# Mutating an antibody Fv against a Thermoplasmata sterol binding protein

The starting design was an antibody Fv directed at a sterol binding protein from Thermoplasmata. Nothing here was measured; all structures and outcomes were computed.

Target: MTMEEQLRGLIDKFNKKMAEDEKMRDEVKHLTKTVNIDLDTEKYSFKLENAEIFDFSCTALNEADVVITSTPENLQKLLDKELRPMRAYLTKKITIKGKIQDLMFLKKFF

Starting design: VH: QVKLVESGGGVVQPGRSLRLSCEASGFKVSHYSMHWVRQAPGKGLEWVAVIRDSGIRKYYADSVKGRFTISRDNSKNTVFMQMDSLRAEDTAVYYCHRAVFLGPDPKDYWGQGTLVTVSS VL: DIQMTQSPSTLSASVGDRVTITCRASQFISNELAWYQQKPGKAPKLLIYKASNLQSGVPSRFSGSGSETHFTLTISSLQPDDVATYYCQEYKKIPWTFGQGTKVEIK

The predicted pose of the binder on its target:
């Protein structure tokens, strides 16, 4: 089983929340980023622009503005609410290569 | 097998409306940004509109903004374009296009096109 | 909006010739540039994406190069099957824009 379906679910939730909540949208709408999600044996990518995620793919870009590294197990814990995004970052269960402003996105995405 | 089939083109007078459909098979329209691109007879390609993967964000060329509306019905796996207040310069073949350039091997898909002729 | 200027408008060459088509963007687009081939009565077909990446199934005689604002499509040895109109397209930002096209003919 891959994490594709679950990541698409997260993306759908993110996009719906951004459409419904202007305050949350305002916090991330300044970001224009390409994102890789590297889950060891599984790789994914998408674009973030104007508080919208789109162009999801089950492949990694050769270069991305943001690289989120984790495992399928830790991603599952985030989905199950057993692991909070910032705690995952601080304990290195999720690492992010990018700029500090990308932590706001990480918090809202997960 | 990925396939896009446009329909709804025809001959109409200026000021009238048409609704184009693009029925997709072999993939879910909800997984991709879907575009309309048009080509006037003997002319080049012009991007017209996009509906994003989510179905929430929609963008239009300035030449059609306020007159055209892109939409989709995921249960029918179909993208639509409502074209109101049609003008002679809207005369073109309209293509439905799946365009994702992100990643190492994007697949490019176009429909056969549907002709819209706007003339008095 | 970004403008894409393509040259030449028409190109006539012999079978086996090296053919070069250029495309210039009015603004920085990095490498977010695609090349399409269109034959009469048919929909466009993607040849090159990301300025230089060959789409699968496209003959290796096609290549793309360039970045930022200047881009080139090259056919290393023109074949009869390559008679078509070629378009560049930027996809850096909405609205997407195409070049005006280059019609390639055999002498």
């Amino acid at each position: 089983m891959t994490m594709e379906e679950q990541l698409r679910g997260l993306i759908d939730k993110f996009n719906k929340k951004m459409a419904e909540d202007e305050k949350m949208r305002d916090e991330v709408k300044h970001l224009t980023k390409t994102v890789n999600i590297d889950l060891d044996t599984e790789k994914y990518s998408f674009k973030l622009e104007n508080a919208e995620i789109f162009d999801f793919s089950c492949t990694a870009l050769n270069e991305a503005d943001v690289v989120i590294t984790s495992t399928p197990e830790n991603l599952q814990k985030l989905l199950d609410k057993e692991l909070r995004p910032m705690r995952a970052y601080l304990t290195k269960k999720i690492t992010i290569k990018g700029k500090i402003q990308d932590l706001m996105f990480l918090k809202k995405f997960f | 097998q990925v396939k896009l089939v446009e329909s709804g083109g025809g001959v109409v007078q200026p000021g009238r409306s048409l609704r184009l459909s693009c029925e997709a098979s072999g993939f879910k329209v909800s997984h991709y940004s879907m575009h309309w691109v048009r080509q006037a007879p003997g002319k080049g390609l012009e991007w017209v509109a996009v509906i994003r993967d989510s179905g929430i964000r929609k963008y239009y060329a300035d030449s059609v903004k306020g007159r055209f509306t892109i939409s989709r019905d995921n249960s029918k796996n179909t993208v639509f374009m409502q074209m109101d207040s049609l003008r002679a310069e809207d005369t073109a073949v309209y293509y439905c296009h799946r365009a994702v350039f992100l990643g190492p091997d994007p697949k490019d898909y176009w429909g056969q096109g549907t002709l819209v002729t706007v003339s008095s | 909006d970004i403008q894409m200027t393509q040259s030449p408008s028409t190109l006539s060459a012999s079978v086996g010739d090296r053919v070069t088509i250029t495309c210039r963007a009015s603004q920085f687009i990095s490498n977010e540039l695609a090349w399409y081939q269109q034959k009469p009565g048919k929909a466009p077909k993607l040849l090159i994406y990301k300025a230089s990446n060959l789409q699968s199934g496209v003959p290796s005689r096609f290549s793309g190069s360039g970045s930022e604002t200047h881009f080139t499509l090259t056919i290393s040895s023109l074949q009869p099957d390559d008679v078509a109109t070629y378009y560049c397209q930027e996809y850096k930002k909405i609205p997407w824009t195409f070049g005006q096209g280059t019609k390639v003919e055999i002498k």

Residues are numbered sequentially along each chain, not by an antibody scheme.

CDR-H2 made most of the initial contacts. Heavy-chain S54 and I56 lay against a target helix around N15, while heavy-chain R52, D53, R57 and Y59 met the target's N50–D55 stretch. Heavy-chain H31 rested on target R8, and heavy-chain L102 on target D55 and L61. Light-chain E32 formed a salt bridge with target K47. Each round started from the best design so far, the parent.

## Round 1

Where heavy-chain G103->S and K107->L were made, predicted affinity climbed. In CDR-H3, the serine brushed target S57 as well as T59 and L61, which the glycine had grazed. Position 107 made no steady contact before or after. Elsewhere, heavy-chain I56 reached target K16, and heavy-chain R57 hydrogen-bonded to the target's A51 backbone. These small changes did not single out a cause. Both mutations were carried forward.

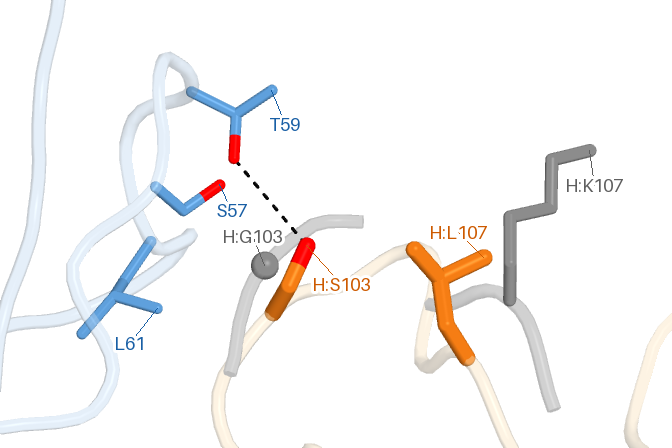
Heavy-chain G103->S and K107->L with target S57, T59 and L61; old side chains are gray, new ones orange and target residues blue. Each close-up shows one of several predicted models, with close polar atoms joined by dashes; only those that persist from model to model count as bonds in the text.

## Round 2

For heavy-chain H31->Y and R52->N, the model indicated greatly impaired binding, with no reliable pose. The histidine had hydrogen-bonded to target R8, and the arginine had lain against target F54 while pairing with E52. A short, neutral asparagine could not supply that salt bridge, a plausible contributor. The parent stayed.

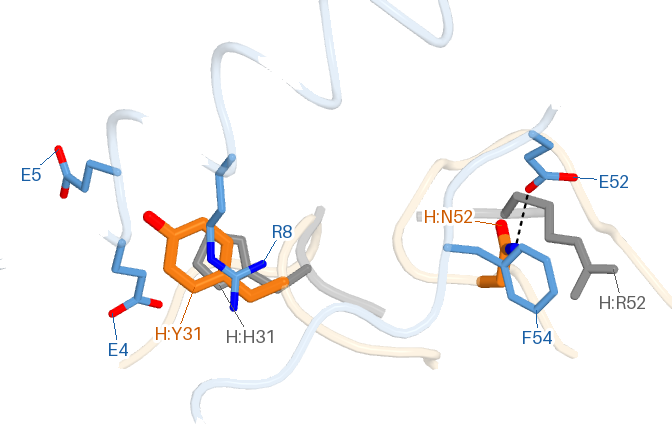
Heavy-chain H31->Y and R52->N with target R8, E52 and F54.

## Round 3

Owing to heavy-chain H31->E and P104->M, the predicted complex weakened sharply, and the Fv could not be placed with confidence. Glutamate might have been expected to suit target R8, but it removed the ring that had rested there. The proline had only skimmed target T59 and A60, though its rigidity may have shaped CDR-H3. Neither mutation was kept.

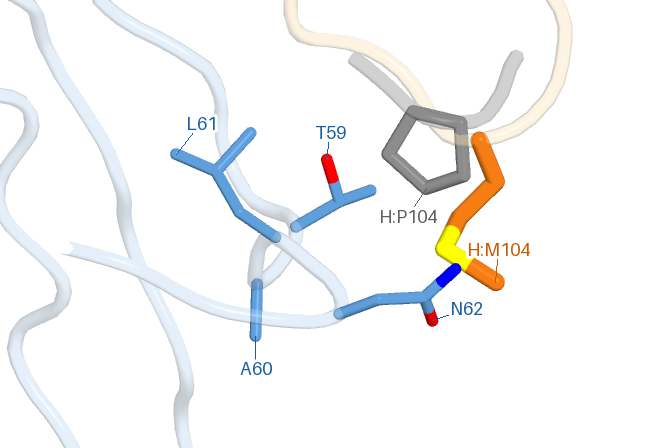
Heavy-chain P104->M with target T59, A60 and L61.

## Round 4

With heavy-chain D53->E, I56->V and V100->N, predicted affinity climbed steeply. The longer glutamate kept the hydrogen bond to the target's D55 backbone and added one to that of F56, despite the nearby negative charge of D55. The asparagine added a bond to the same D55 backbone, which the nonpolar V100 side chain could not offer. The smaller V56 touched target K16 and A19 instead of N15 and K16.

Better pairing with the target loop's backbone probably helped, although no mutation was tested alone. This variant became the parent.

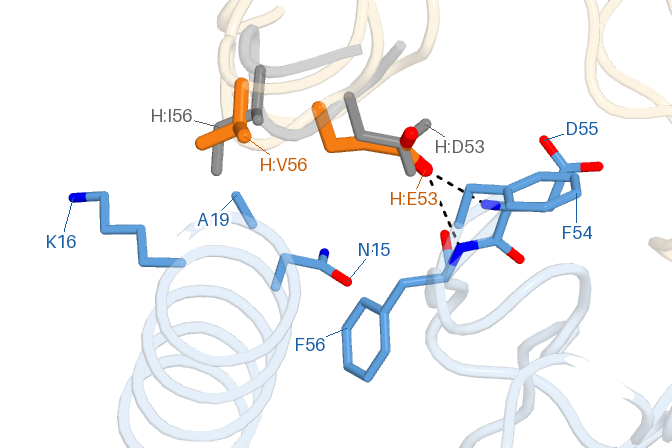
Heavy-chain D53->E and I56->V with target N15, K16, A19, D55 and F56.

## Round 5

Heavy-chain Y59->L and L102->N gave greatly impaired binding in the model. Position 59 lost its hydroxyl and its hydrogen bond to target E52. L102 had nestled against target F46, K47, D55 and L61; asparagine packed only against L61. New hydrogen bonds to target D55 and T59 apparently did not compensate, and the parent was retained.

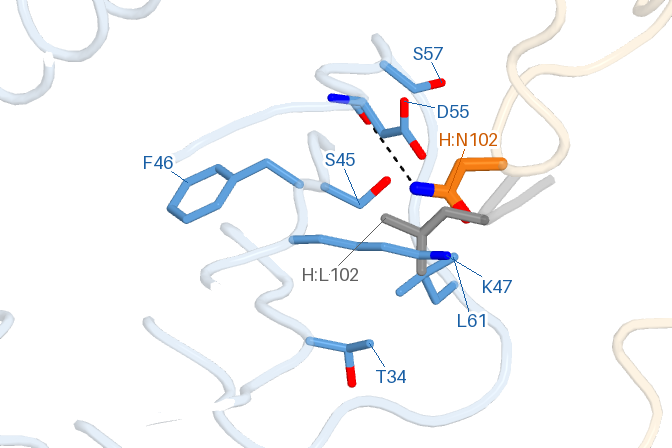
Heavy-chain L102->N with target F46, K47, D55 and L61.

## Round 6

After heavy-chain H31->D and L102->I, the modelled complex weakened severely. Aspartate lost the histidine's contact with target R8 despite its complementary charge. Isoleucine, branching closer to the backbone than leucine, touched target S45 and L61 but left F46, K47 and D55. This suggested that shape mattered alongside hydrophobicity. Both mutations were dropped.

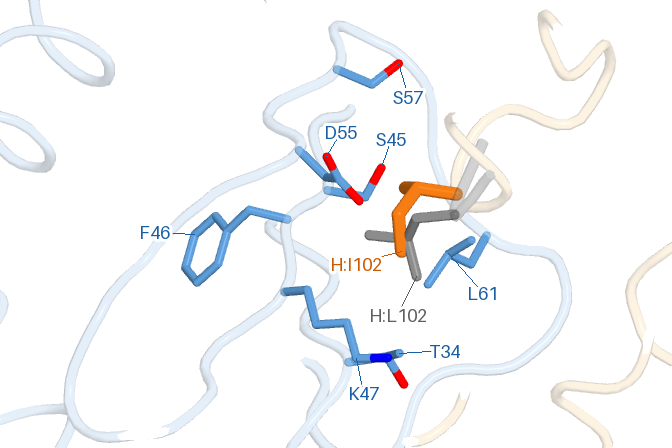
Heavy-chain L102->I with target S45, F46, K47 and L61.

## Round 7

Where heavy-chain R57->F and light-chain W96->F were made, predicted affinity rose. The arginine had formed a salt bridge with target E52 and hydrogen bonds to the N50 and A51 backbone. Phenylalanine gave these up and packed against target N15, M18, A19 and E52, bridging helix and strand. Heavy-chain S54 also gained hydrogen bonds to target D12 and N15.

Light-chain position 96 had no steady target contact either way, so the ring at heavy-chain 57 was the likelier, though unproven, cause. Both mutations entered the parent.

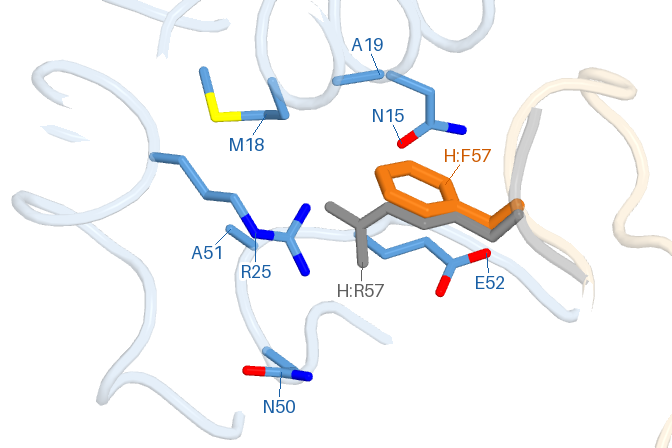
Heavy-chain R57->F with target N15, M18, A19 and E52.

## Round 8

Model output for heavy-chain Y59->L and S103->M showed much poorer binding and no trustworthy pose. Each mutation removed a hydroxyl that had hydrogen-bonded in the parent: the tyrosine's to target E52, the serine's to target S57. Nonpolar replacements probably suited these partners poorly. The parent stood.

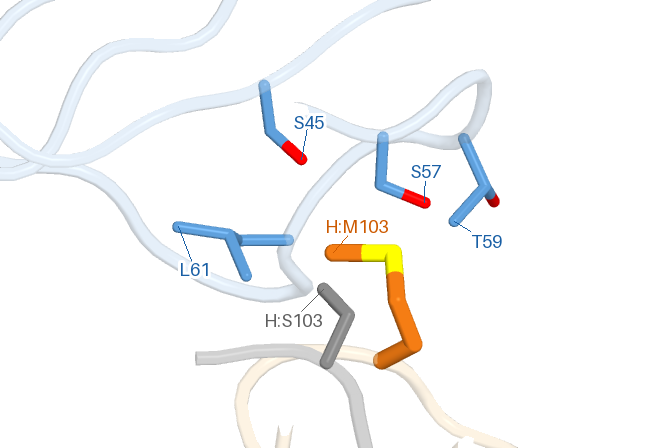
Heavy-chain S103->M with target S57, T59 and L61.

## Round 9

Owing to heavy-chain R52->E and F57->L, the predicted complex weakened greatly, leaving its geometry uncertain. The charge reversal replaced target E52's salt-bridge partner with a likely repulsive acid, while leucine removed the ring lying against the target helix. Neither mutation was adopted.

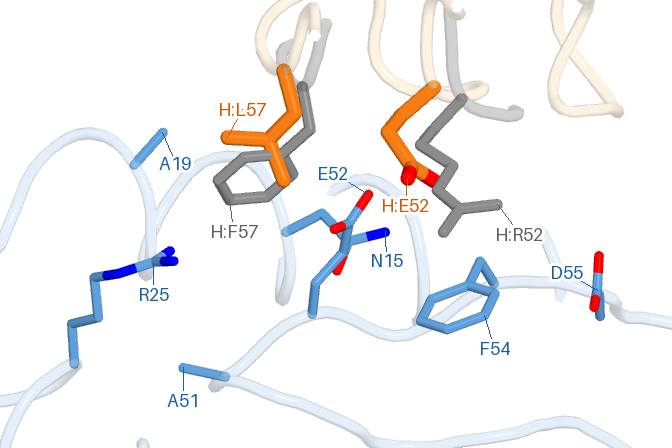
Heavy-chain F57->L and R52->E overlaid on the parent's pose, with target N15, A19, E52 and F54.

## Round 10

With heavy-chain F57->L and light-chain K92->L, predicted affinity fell. Leucine at 57 still touched target E52 but no longer reached N15, M18 or A19, and heavy-chain S54 lost its bonds to the helix. The light-chain lysine had merely grazed target E49, so the missing ring seemed the better explanation. The parent was unchanged.

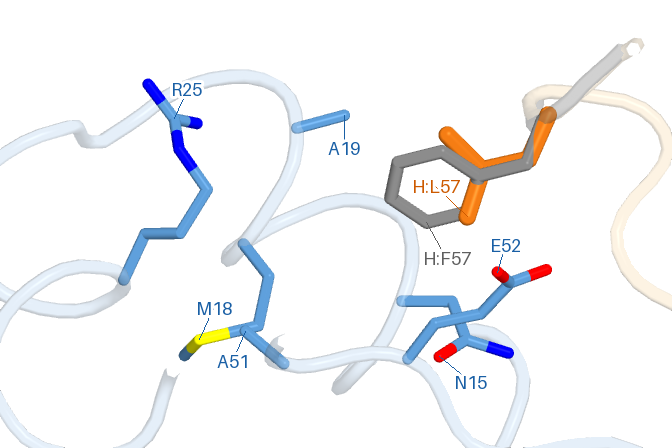
Heavy-chain F57->L with target N15, M18, A19 and E52.

## Round 11

For heavy-chain K28->D and L102->A, the model gave strongly impaired binding. Alanine retained contact with target D55 but fell short of F46, K47 and L61, presumably leaving that patch unfilled. The lysine's faint contact with target E5 also vanished, as did the backbone bond from heavy-chain F101 to target D55. The variant was discarded.

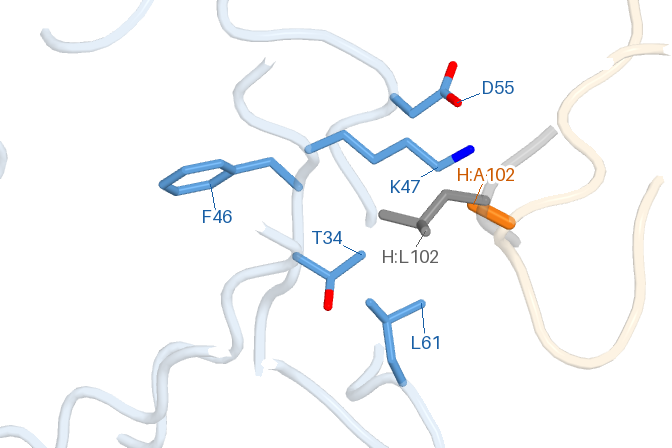
Heavy-chain L102->A with target F46, K47, D55 and L61.

## Round 12

Following heavy-chain S54->G and A99->G, the computed complex weakened markedly. Without the serine hydroxyl, the hydrogen bonds to target D12 and N15 disappeared. The alanine had only brushed target D55, but glycines may also have loosened both binder loops. The parent remained.

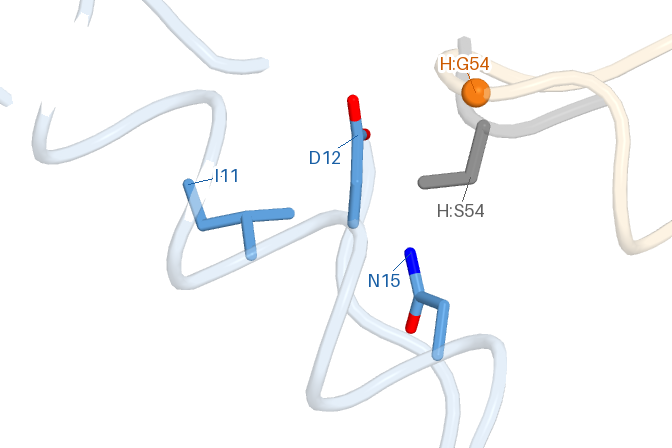
Heavy-chain S54->G with target I11, D12 and N15.

## Round 13

Where heavy-chain S33->T, Y59->K and L102->P were made, predicted affinity dropped steeply. Threonine gained a hydrogen bond to target D55, but lysine failed to replace the tyrosine's contact with target E52. Proline, which lacks a backbone NH, lost the leucine's backbone bond to target D55 and its packing against F46 and L61. The pose shifted, with heavy-chain S54 moving from target D12 and N15 to E52. None was kept.

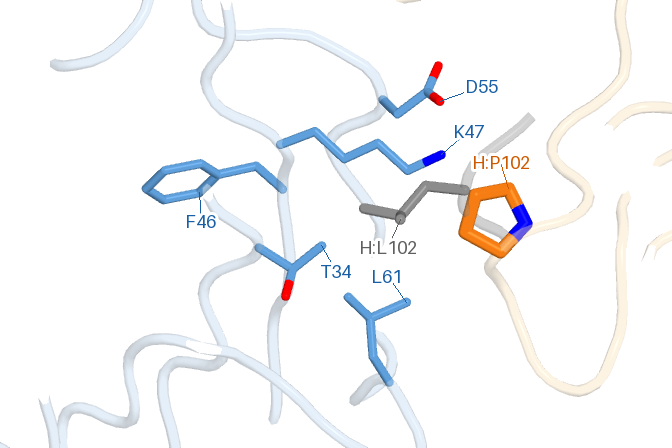
Heavy-chain L102->P with target F46, K47, D55 and L61.

## Round 14

Heavy-chain E53->L, F57->A and N100->Y produced far poorer modelled binding and no dependable pose. The glutamate and asparagine had both hydrogen-bonded to the backbone of target D55 and F56, which leucine could not do and bulky tyrosine was unlikely to reproduce. Alanine also removed the ring's contact surface with the helix. The parent was retained.

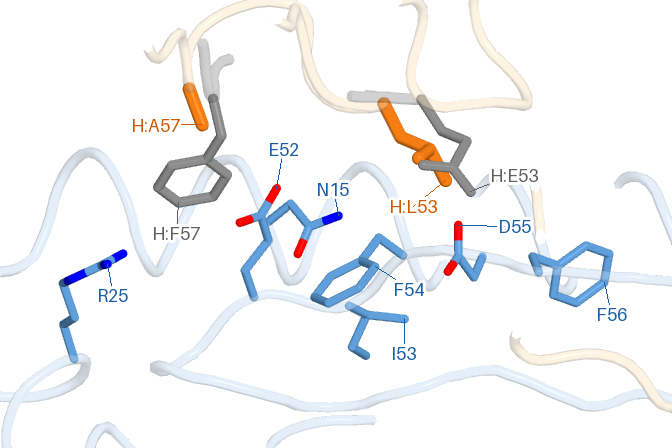
Heavy-chain E53->L and F57->A overlaid on the parent's pose, with target N15, E52, D55 and F56.

## Round 15

Owing to heavy-chain V56->I and F101->G, the predicted complex weakened substantially. The restored isoleucine touched target N15 and K16 instead of N15 and A19, and heavy-chain S54 lost target D12. Glycine lost the phenylalanine's backbone bond to target D55, perhaps through added flexibility. Neither mutation was carried forward.

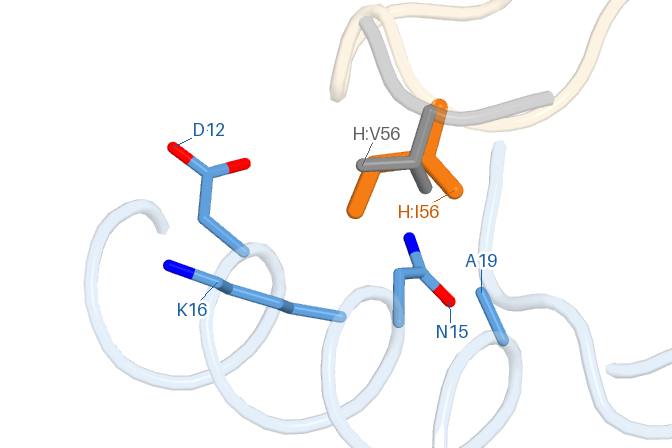
Heavy-chain V56->I with target N15, K16 and A19.

## What the target favored

The best design came from round 7, with a confidently modelled interface and far better predicted binding than the start. It carried heavy-chain D53->E, I56->V, R57->F, V100->N, G103->S and K107->L, plus light-chain W96->F.

Final design: VH: QVKLVESGGGVVQPGRSLRLSCEASGFKVSHYSMHWVRQAPGKGLEWVAVIRESGVFKYYADSVKGRFTISRDNSKNTVFMQMDSLRAEDTAVYYCHRANFLSPDPLDYWGQGTLVTVSS VL: DIQMTQSPSTLSASVGDRVTITCRASQFISNELAWYQQKPGKAPKLLIYKASNLQSGVPSRFSGSGSETHFTLTISSLQPDDVATYYCQEYKKIPFTFGQGTKVEIK

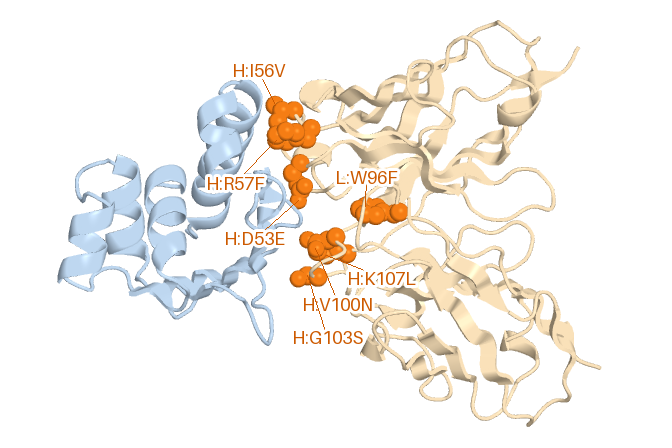
The whole final complex, target pale blue and binder pale orange, with side chains that differ from the start as orange spheres.

Because mutations were always combined, individual preferences remained inferences. The predictions favored polar side chains, heavy-chain E53 and N100, bonding to the backbone of target D55 and F56, with heavy-chain L102 filling the neighboring F46, K47 and L61 patch. Along the target's helical face, they favored heavy-chain H31 at R8, a small hydroxyl (S54) at D12 and N15, a compact V56 at A19, and an aromatic F57 reaching M18. Target E52 was best served by heavy-chain R52's positive charge and Y59's hydroxyl. Heavy-chain S103 at target S57 and light-chain E32 at target K47 completed the interface.

On the heavy chain, the predictions argued against acids or tyrosine at 31, losing the charge at 52 or the rings at 57 and 59, glycine at 54, 99 or 101, and every tested replacement for L102, even isoleucine.